A nanobody against a YlxR domain-containing protein

The surface covered by this nanobody was a largely helical face of a YlxR domain-containing protein from Micrococcales. One helix presented glutamine, leucine and aspartate side chains beside loops bearing serine and cysteine. Another, near the C-terminus, mixed nonpolar residues with charged ones. All structures and binding effects described here were predicted by computation, and none was measured in a laboratory.

Target sequence: MVASGLRLKPIRTCVGCRQRDSVENLMRVVLVGNTIKINQDGNLPGRGAWFHESCSQLAIDRKGFQRALGATDLVEFEAWLRNKAENMLKSR

Starting nanobody: EVQLVESGGGLVQPGGSLTLSCAASGFTVSKFLMAWYRQAPGKKRELVAGIYANGITVYMDSVKGRFTISRDNAKNSVYLQMNSLRAEDTAVYYCATSRLGFSISNEEAYALWGQGTLVTVSS

Predicted starting complex, target first:
């Protein structure tokens, strides 16, 4: 609920660490078929789940996306996370 | 440029303690899942302990209550405090940082490994 005359940022629970936080500090995925897609812009419709970027692997290990969304295929999410980690570790 | 260097291994008697250190360079340890693995001679490498980027820790059952993983962000280092050591803890211990996308216990999830430090528990 938004307070009168003010725009409050929604609060959501991270599916990894199970802590509540403002959506400004969270990333969102949506269920598309049996897989999840990262919704970086917040524009994709449908039921979503939220997570801190720092909790990405914890969310996988705790089956947070499966519990929250019924997702059965994390291949795309896992590839995104792997690629992001590899780019942070590359030496050039 | 990115590197993990383990240290602190050695020979210790049963019941003794050791602290292992893992110094990282070229990346920030607090942004990654960091783990200690070990490999005894003739055995598969196994997860010992992990610390997620958010600070939550996990342990294999046989080391719970005896080992503690910790992280010092100022020193960009991860530690494994090993207490009440047993002969079965004898192994080469490896520090690793995750590539992610797989279970924390899956070796294929890790992108960067240290060279290892030997811990020998013997009377």
């Amino acid at each position: 609920m938004v307070a009168s005359g003010l725009r409050l940022k929604p609060i959501r629970t991270c599916v990894g660490c199970r802590q509540r936080d403002s959506v400004e500090n969270l990333m969102r995925v949506v269920l598309v078929g049996n897989t999840i897609k990262i919704n970086q812009d917040g524009n994709l419709p449908g039921r979503g789940a939220w997570f801190h970027e720092s909790c990405s692997q914890l969310a996988i290990d705790r089956k947070g996306f499966q519990r929250a969304l019924g997702a059965t295929d994390l291949v795309e999410f896992e590839a995104w996370l792997r690629n992001k980690a590899e780019n942070m570790l590359k030496s050039r | 440029e990115v590197q993990l260097v383990e240290s602190g291994g050695g020979l210790v008697q049963p019941g003794g303690s050791l602290t292992l250190s893992c110094a990282a360079s070229g990346f920030t340890v607090s942004k990654f899942l960091m783990a200690w693995y070990r490999q005894a001679p003739g055995k598969k490498r196994e997860l010992v302990a992990g610390i997620y980027a958010n600070g939550i820790t996990v342990y294999m059952d046989s080391v719970k209550g005896r080992f503690t993983i910790s992280r010092d962000n100022a020193k960009n280092s991860v530690y494994l405090q090993m207490n009440s050591l047993r002969a079965e803890d004898t192994a080469v211990y490896y520090c690793a940082t995750s590539r992610l996308g797989f279970s924390i216990s899956n070796e294929e999830a890790y992108a960067l490994w240290g060279q290892g430090t030997l811990v020998t528990v013997s009377s």

Residues were numbered sequentially along each chain, without an antibody numbering scheme. At the outset, the binder's CDR1 loop lay mainly against target A85, M88 and L89, CDR2 covered the region around target L58, and CDR3 reached both helices. Each variant was made from the incumbent, the best design so far, and compared with it.

1. L100G ranked far higher than the starting design and became the incumbent. This CDR3 leucine had rested against target Q57, L81 and A85, whereas glycine only grazed Q57, L81 and R82. Binder N54 also gained contact with target S54. Since removing a side chain helped, the leucine may have crowded the interface, or glycine may have allowed a more suitable backbone conformation.

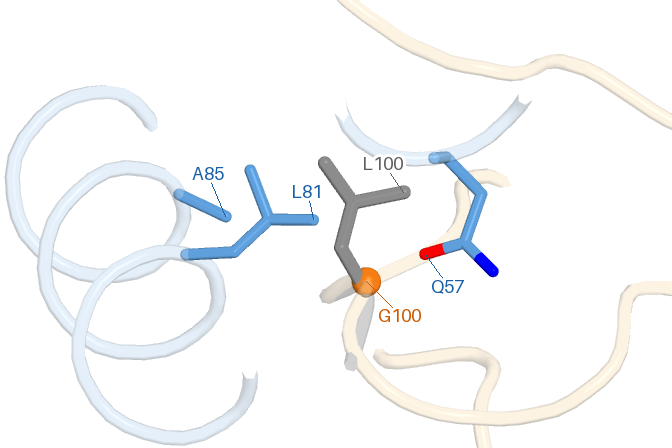
L100G beside target Q57, L81 and A85, with the old side chain in gray, the new residue in orange and target residues in blue. The close-ups each come from a single predicted structure, whose polar contacts are dashed; only those that persist from model to model count as bonds in the text.

2. G101H, at the next CDR3 position, was predicted to diminish binding greatly. The glycine backbone had formed a hydrogen bond with target Q57, but the histidine variant could not be placed reliably on the target. A bulky ring plausibly prevented the close approach that this bond required.

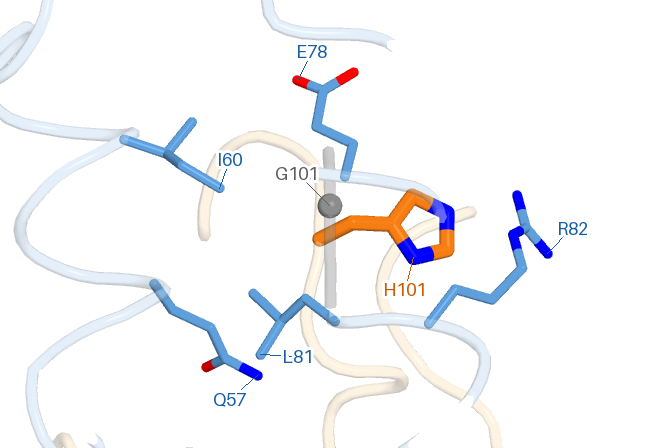
G101H with target Q57, I60, E78, L81 and R82.

3. V58Y+F102Y outperformed the incumbent in silico, and both substitutions were carried forward. Binder position 58, in CDR2, made no lasting target contact as either residue. In CDR3, tyrosine kept phenylalanine's backbone hydrogen bond to target Q57 and its packing against R82, while framework V2 lost contact with target L89. These contacts did not explain the gain, and neither substitution could be credited alone.

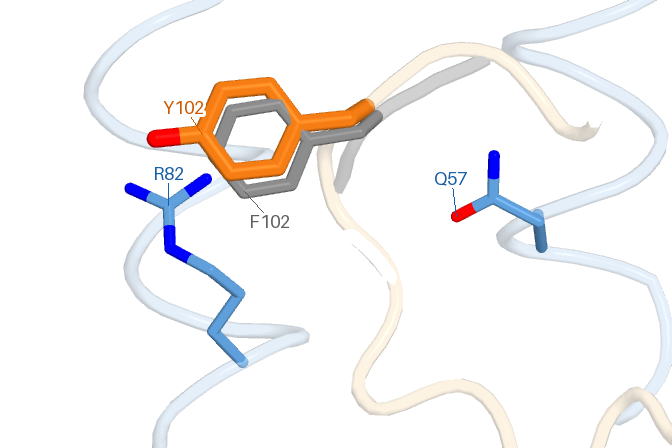
F102Y with target Q57 and R82.

4. G100L ranked far lower, so glycine stayed. The restored CDR3 leucine lay against target A85, where glycine had skimmed Q57, L81 and R82. Binder R99 lost its packing against target R82, and new hydrogen bonds from binder Y102 and S103 to target R82 and D61, respectively, did not compensate. The result reinforced the inference that the loop fitted better without bulk here.

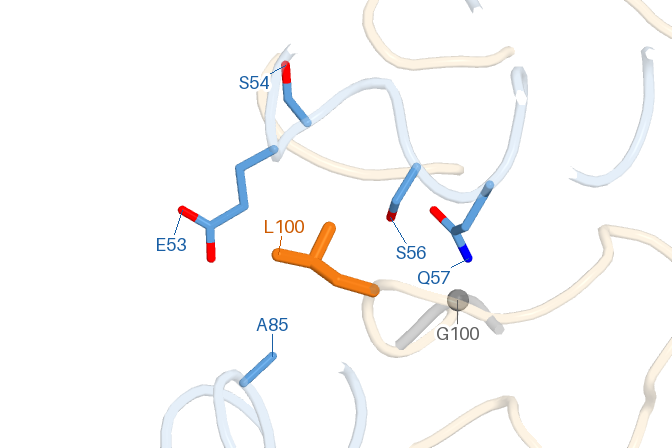
G100L, with the old binder superimposed on the new pose, near target E53, S54, S56, Q57 and A85.

5. A109S was predicted to boost binding and was retained. Neither residue at this CDR3 position touched the target consistently. Elsewhere, binder G101 lost a backbone hydrogen bond to target R82, and binder Y102 lost its contacts with target Q57 and R82. Nothing in these changes accounted for the improvement.

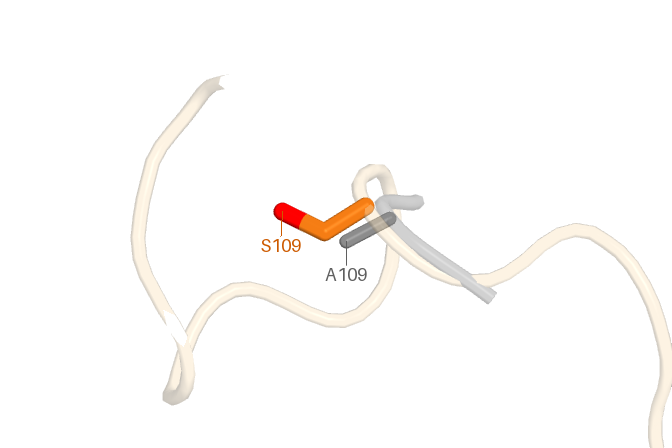
A109S, with no target residue near enough to be drawn.

6. Y52R+G101T underperformed severely in silico. In the incumbent, CDR2 Y52 lay against target Q57, L58 and D61 and hydrogen-bonded to D61, while the CDR3 G101 backbone bonded to target Q57. The variant yielded no dependable model of the complex. Losing the aromatic ring, adding a branched side chain at 101, or both could have been responsible.

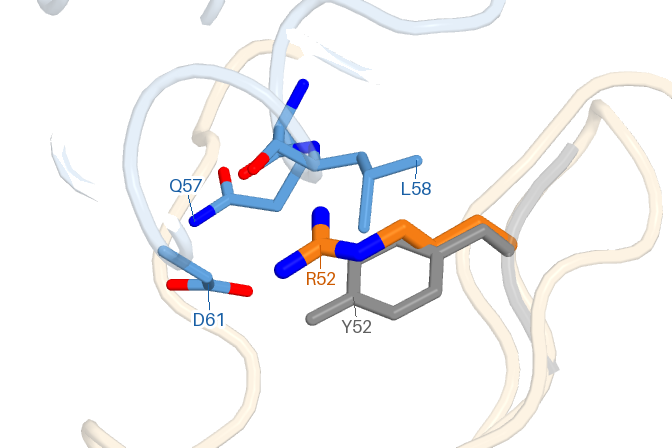
Y52R, with the variant superimposed on the earlier pose, beside target Q57, L58 and D61.

7. Y52D+A111V ranked far below the incumbent. Binder A111, in CDR3, had only brushed target L89, whereas Y52 had supplied both packing and a hydrogen bond. The variant's position on the target was uncertain. Aspartate offered little packing surface and might have been repelled by target D61, although its effect could not be separated from that of valine.

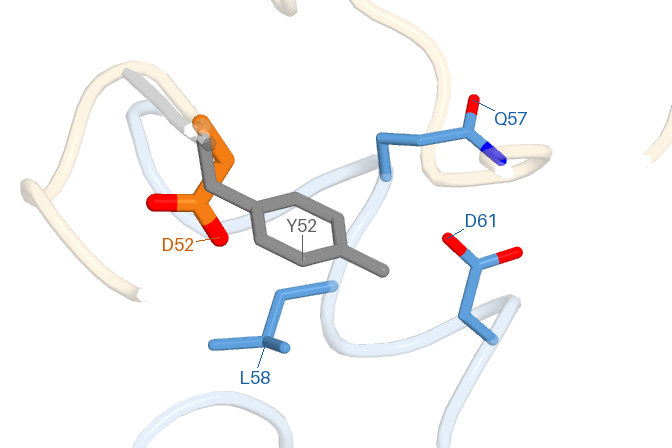
Y52D, with the variant overlaid on the earlier pose, beside target Q57, L58 and D61.

8. N54I, in CDR2, was predicted to diminish binding sharply. Isoleucine touched target C55 as asparagine had, but nearby binder I56 lost contact with target L58. Binder Y102 regained its backbone bond to target Q57. A branched, nonpolar residue may have suited this part of the loop less well than a polar amide.

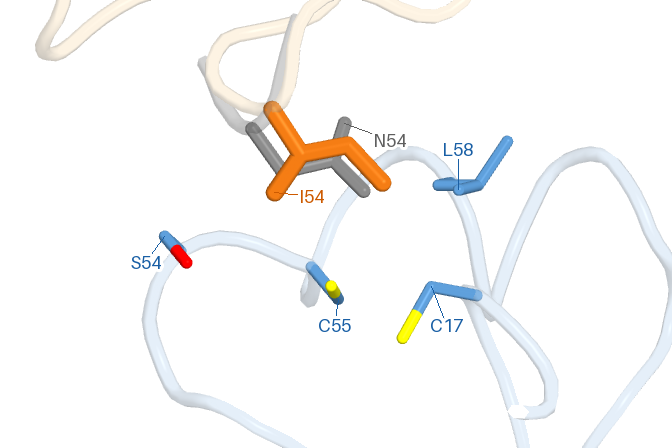
N54I with target C17, S54, C55 and L58.

9. L33Q, in CDR1, ranked lower. Glutamine packed against target Q57, which leucine had scarcely reached, and binder G101 and Y102 recovered their earlier contacts with target R82 and Q57. However, binder I56 lost its packing against target C17 and L58. That nonpolar contact may have been worth more than those gained.

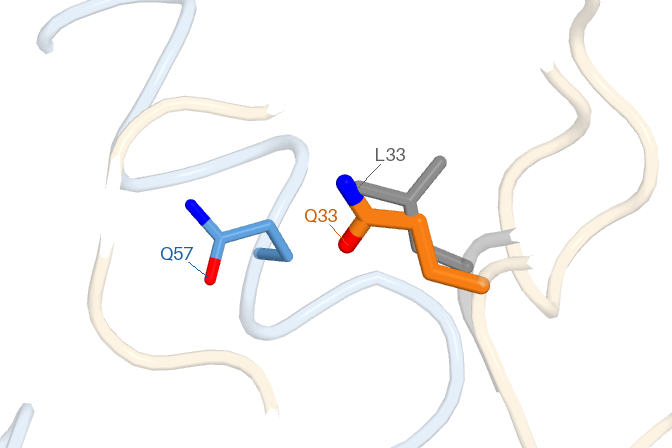
L33Q beside target Q57.

10. Y102T outperformed the incumbent in silico and replaced it. By this stage, the CDR3 tyrosine had a backbone hydrogen bond to target E78, whereas threonine made only glancing contact with target Q57, I60, D61 and E78. No new bond explained the gain, but a small side chain may have fitted more easily between the target's helices.

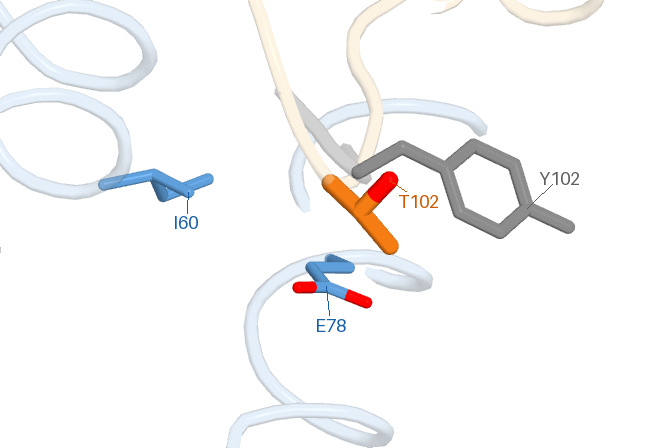
Y102T with target I60 and E78.

11. T102F was predicted to diminish binding, and threonine remained. Phenylalanine exchanged threonine's light contacts for a backbone hydrogen bond to target Q57. Binder N54 lost its packing against target S54, and binder R99 lost its packing against target E86, though it also escaped a close approach to the like charge of target R82. The ring had perhaps displaced neighboring residues.

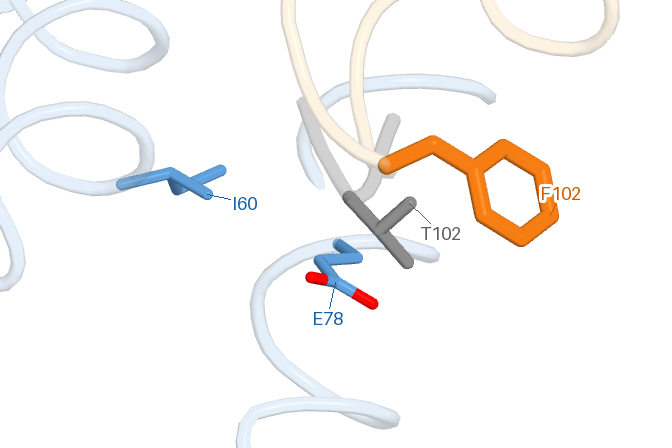
T102F with target I60 and E78.

12. I104H, in CDR3, ranked about level with the incumbent and was not adopted. Histidine preserved isoleucine's packing and backbone hydrogen bond with target D61 and added a further hydrogen bond to it. Binder T102 gained packing against target E78, but binder I56 lost contact with target C17 and L58. The gains and losses may have cancelled.

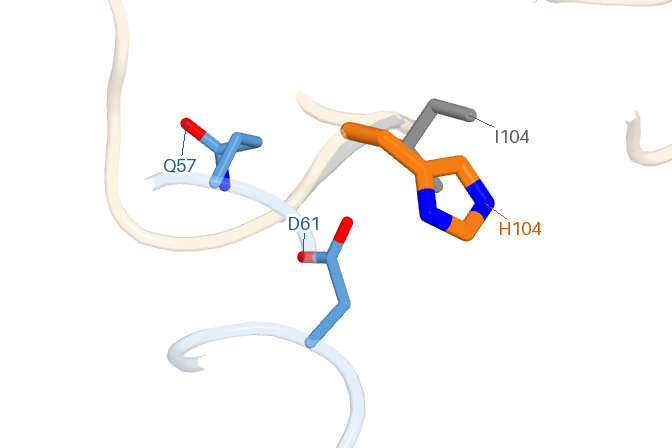
I104H with target Q57 and D61.

13. T102K+S103N underperformed by a wide margin in silico. Both CDR3 positions remained only lightly engaged, 102 with target Q57, D61 and E78, and 103 with target Q57 and D61. Binder N54 lost contact with target S54. Lysine formed no salt bridge despite the nearby acidic residues, and the modest contact changes left the size of the drop unexplained.

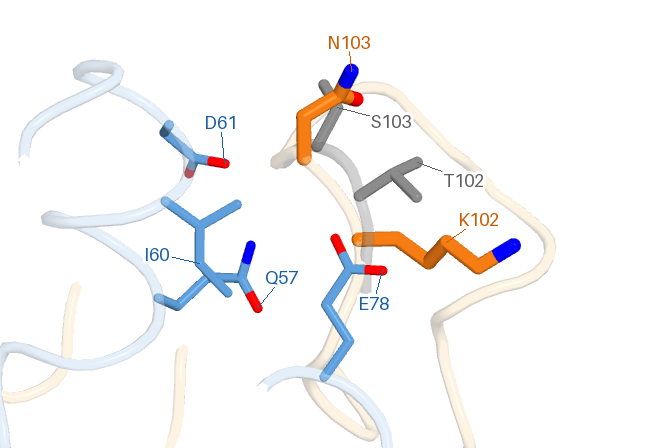
T102K+S103N with target Q57, I60, D61 and E78.

14. N54L ranked lower. The CDR2 asparagine had lain against target S54 and C55, while leucine kept only C55. Taken with N54I, this suggested that a compact polar residue suited the spot beside the target's serine better than a larger hydrophobic one.

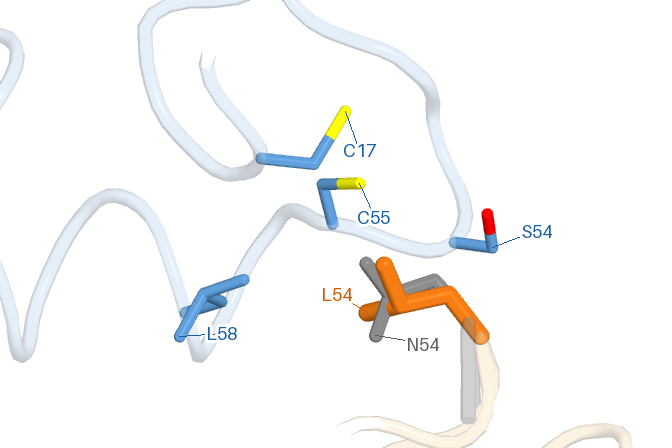
N54L with target C17, S54, C55 and L58.

15. T102F+N106D, both in CDR3, underperformed in silico. Phenylalanine settled against target E78, which threonine had only grazed, and binder position 106 had no persistent target contact before or after. The decline agreed with that for T102F alone, leaving the contribution of aspartate unknown.

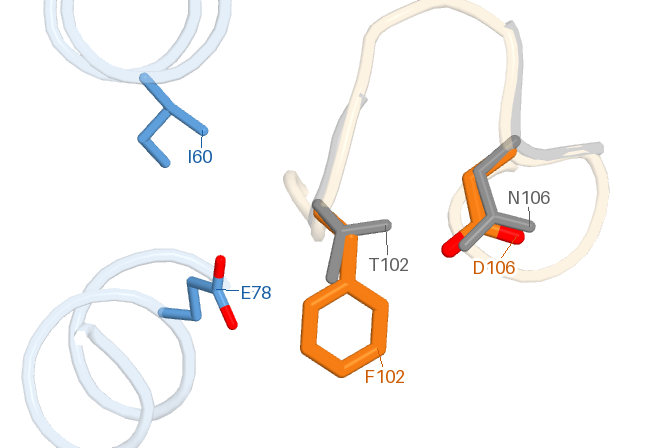
T102F+N106D with target I60 and E78.

16. Y52R+S103K was predicted to diminish binding greatly. Binder Y52 had engaged target Q57, L58 and D61, and CDR3 S103 had lightly touched target Q57 and D61. No trustworthy arrangement emerged for the variant. Added positive charge near target D61 apparently could not stand in for tyrosine's fit, although lysine may have done harm of its own.

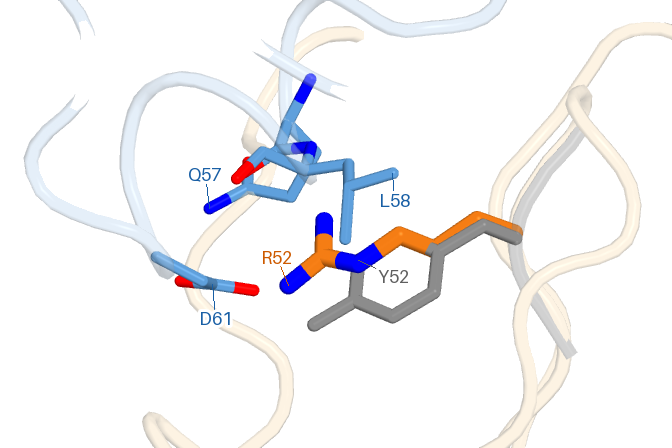
Y52R, with the variant placed on the earlier pose, beside target Q57, L58 and D61.

17. I56V left predicted binding essentially unchanged, and isoleucine was kept. Shorter by one carbon, valine at this CDR2 position maintained the packing against target L58 but no longer reached target C17. This suggested that the cysteine contact was dispensable.

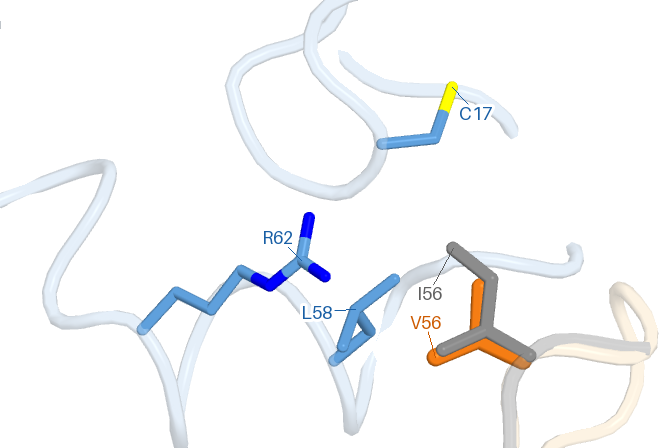
I56V with target C17, L58 and R62.

18. I56L+R99D ranked far lower. In CDR2, isoleucine's packing against target C17 and L58 gave way to faint leucine contacts with target L58 and R62. In CDR3, aspartate still touched target R82 and removed the like-charge pairing there, but forfeited arginine's packing and salt bridge with target E86. Either loss could have driven the decline.

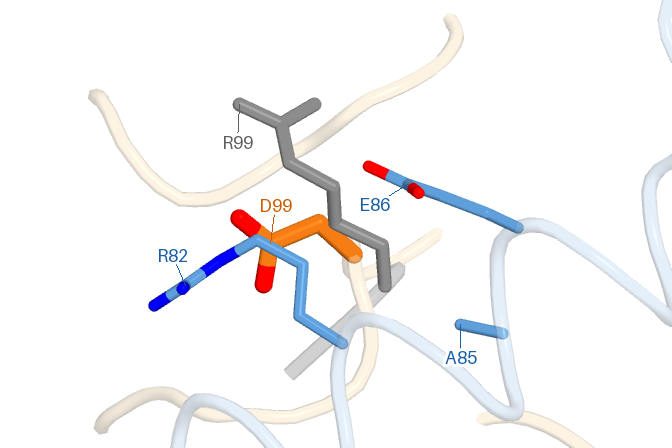
R99D with target R82, A85 and E86.

The best design overall was variant 10, which ranked far higher than the starting nanobody and had a confidently predicted interface. It differed from the start by V58Y+L100G+F102T+A109S, with position 102 having passed through tyrosine.

Final nanobody: EVQLVESGGGLVQPGGSLTLSCAASGFTVSKFLMAWYRQAPGKKRELVAGIYANGITYYMDSVKGRFTISRDNAKNSVYLQMNSLRAEDTAVYYCATSRGGTSISNEESYALWGQGTLVTVSS

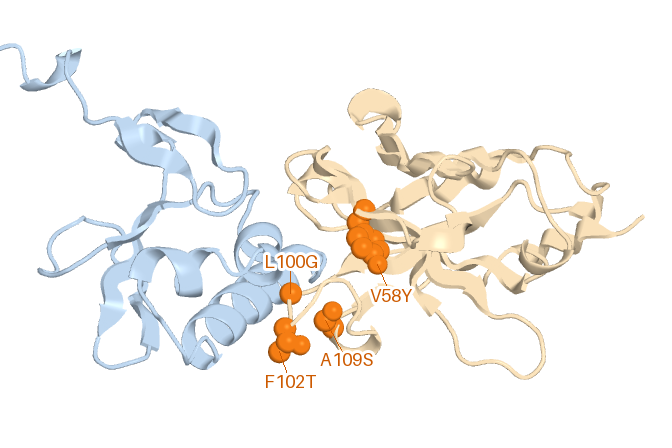
The final complex, with the target in pale blue, the binder in pale orange and side chains that differ from the start as orange spheres.

The predictions favored a binder that engaged both target helices. Around target Q57, L58 and D61, binder Y52 supplied an aromatic ring and a hydrogen bond, while G101 and I104 bonded through their backbones, a role that histidine also filled at 104. Nearby, the preferred binder residues were a polar asparagine at 54 and a beta-branched isoleucine or valine at 56. On the C-terminal helix, binder V2, F27, K31, F32 and T97 covered the nonpolar patch of target A85, M88 and L89, and the positive charge of binder R99 paired with target E86.

Between the helices, the predictions favored small CDR3 residues: glycine at 100 and 101, and threonine at 102. They disfavored bulk at those positions, larger hydrophobic residues at 54 and glutamine at 33. Every variant that replaced binder Y52 or R99 also fared much worse, though each carried a second substitution. Added contacts alone were a poor guide, and the models appeared to reward a compact CDR3 that left the surrounding packing intact.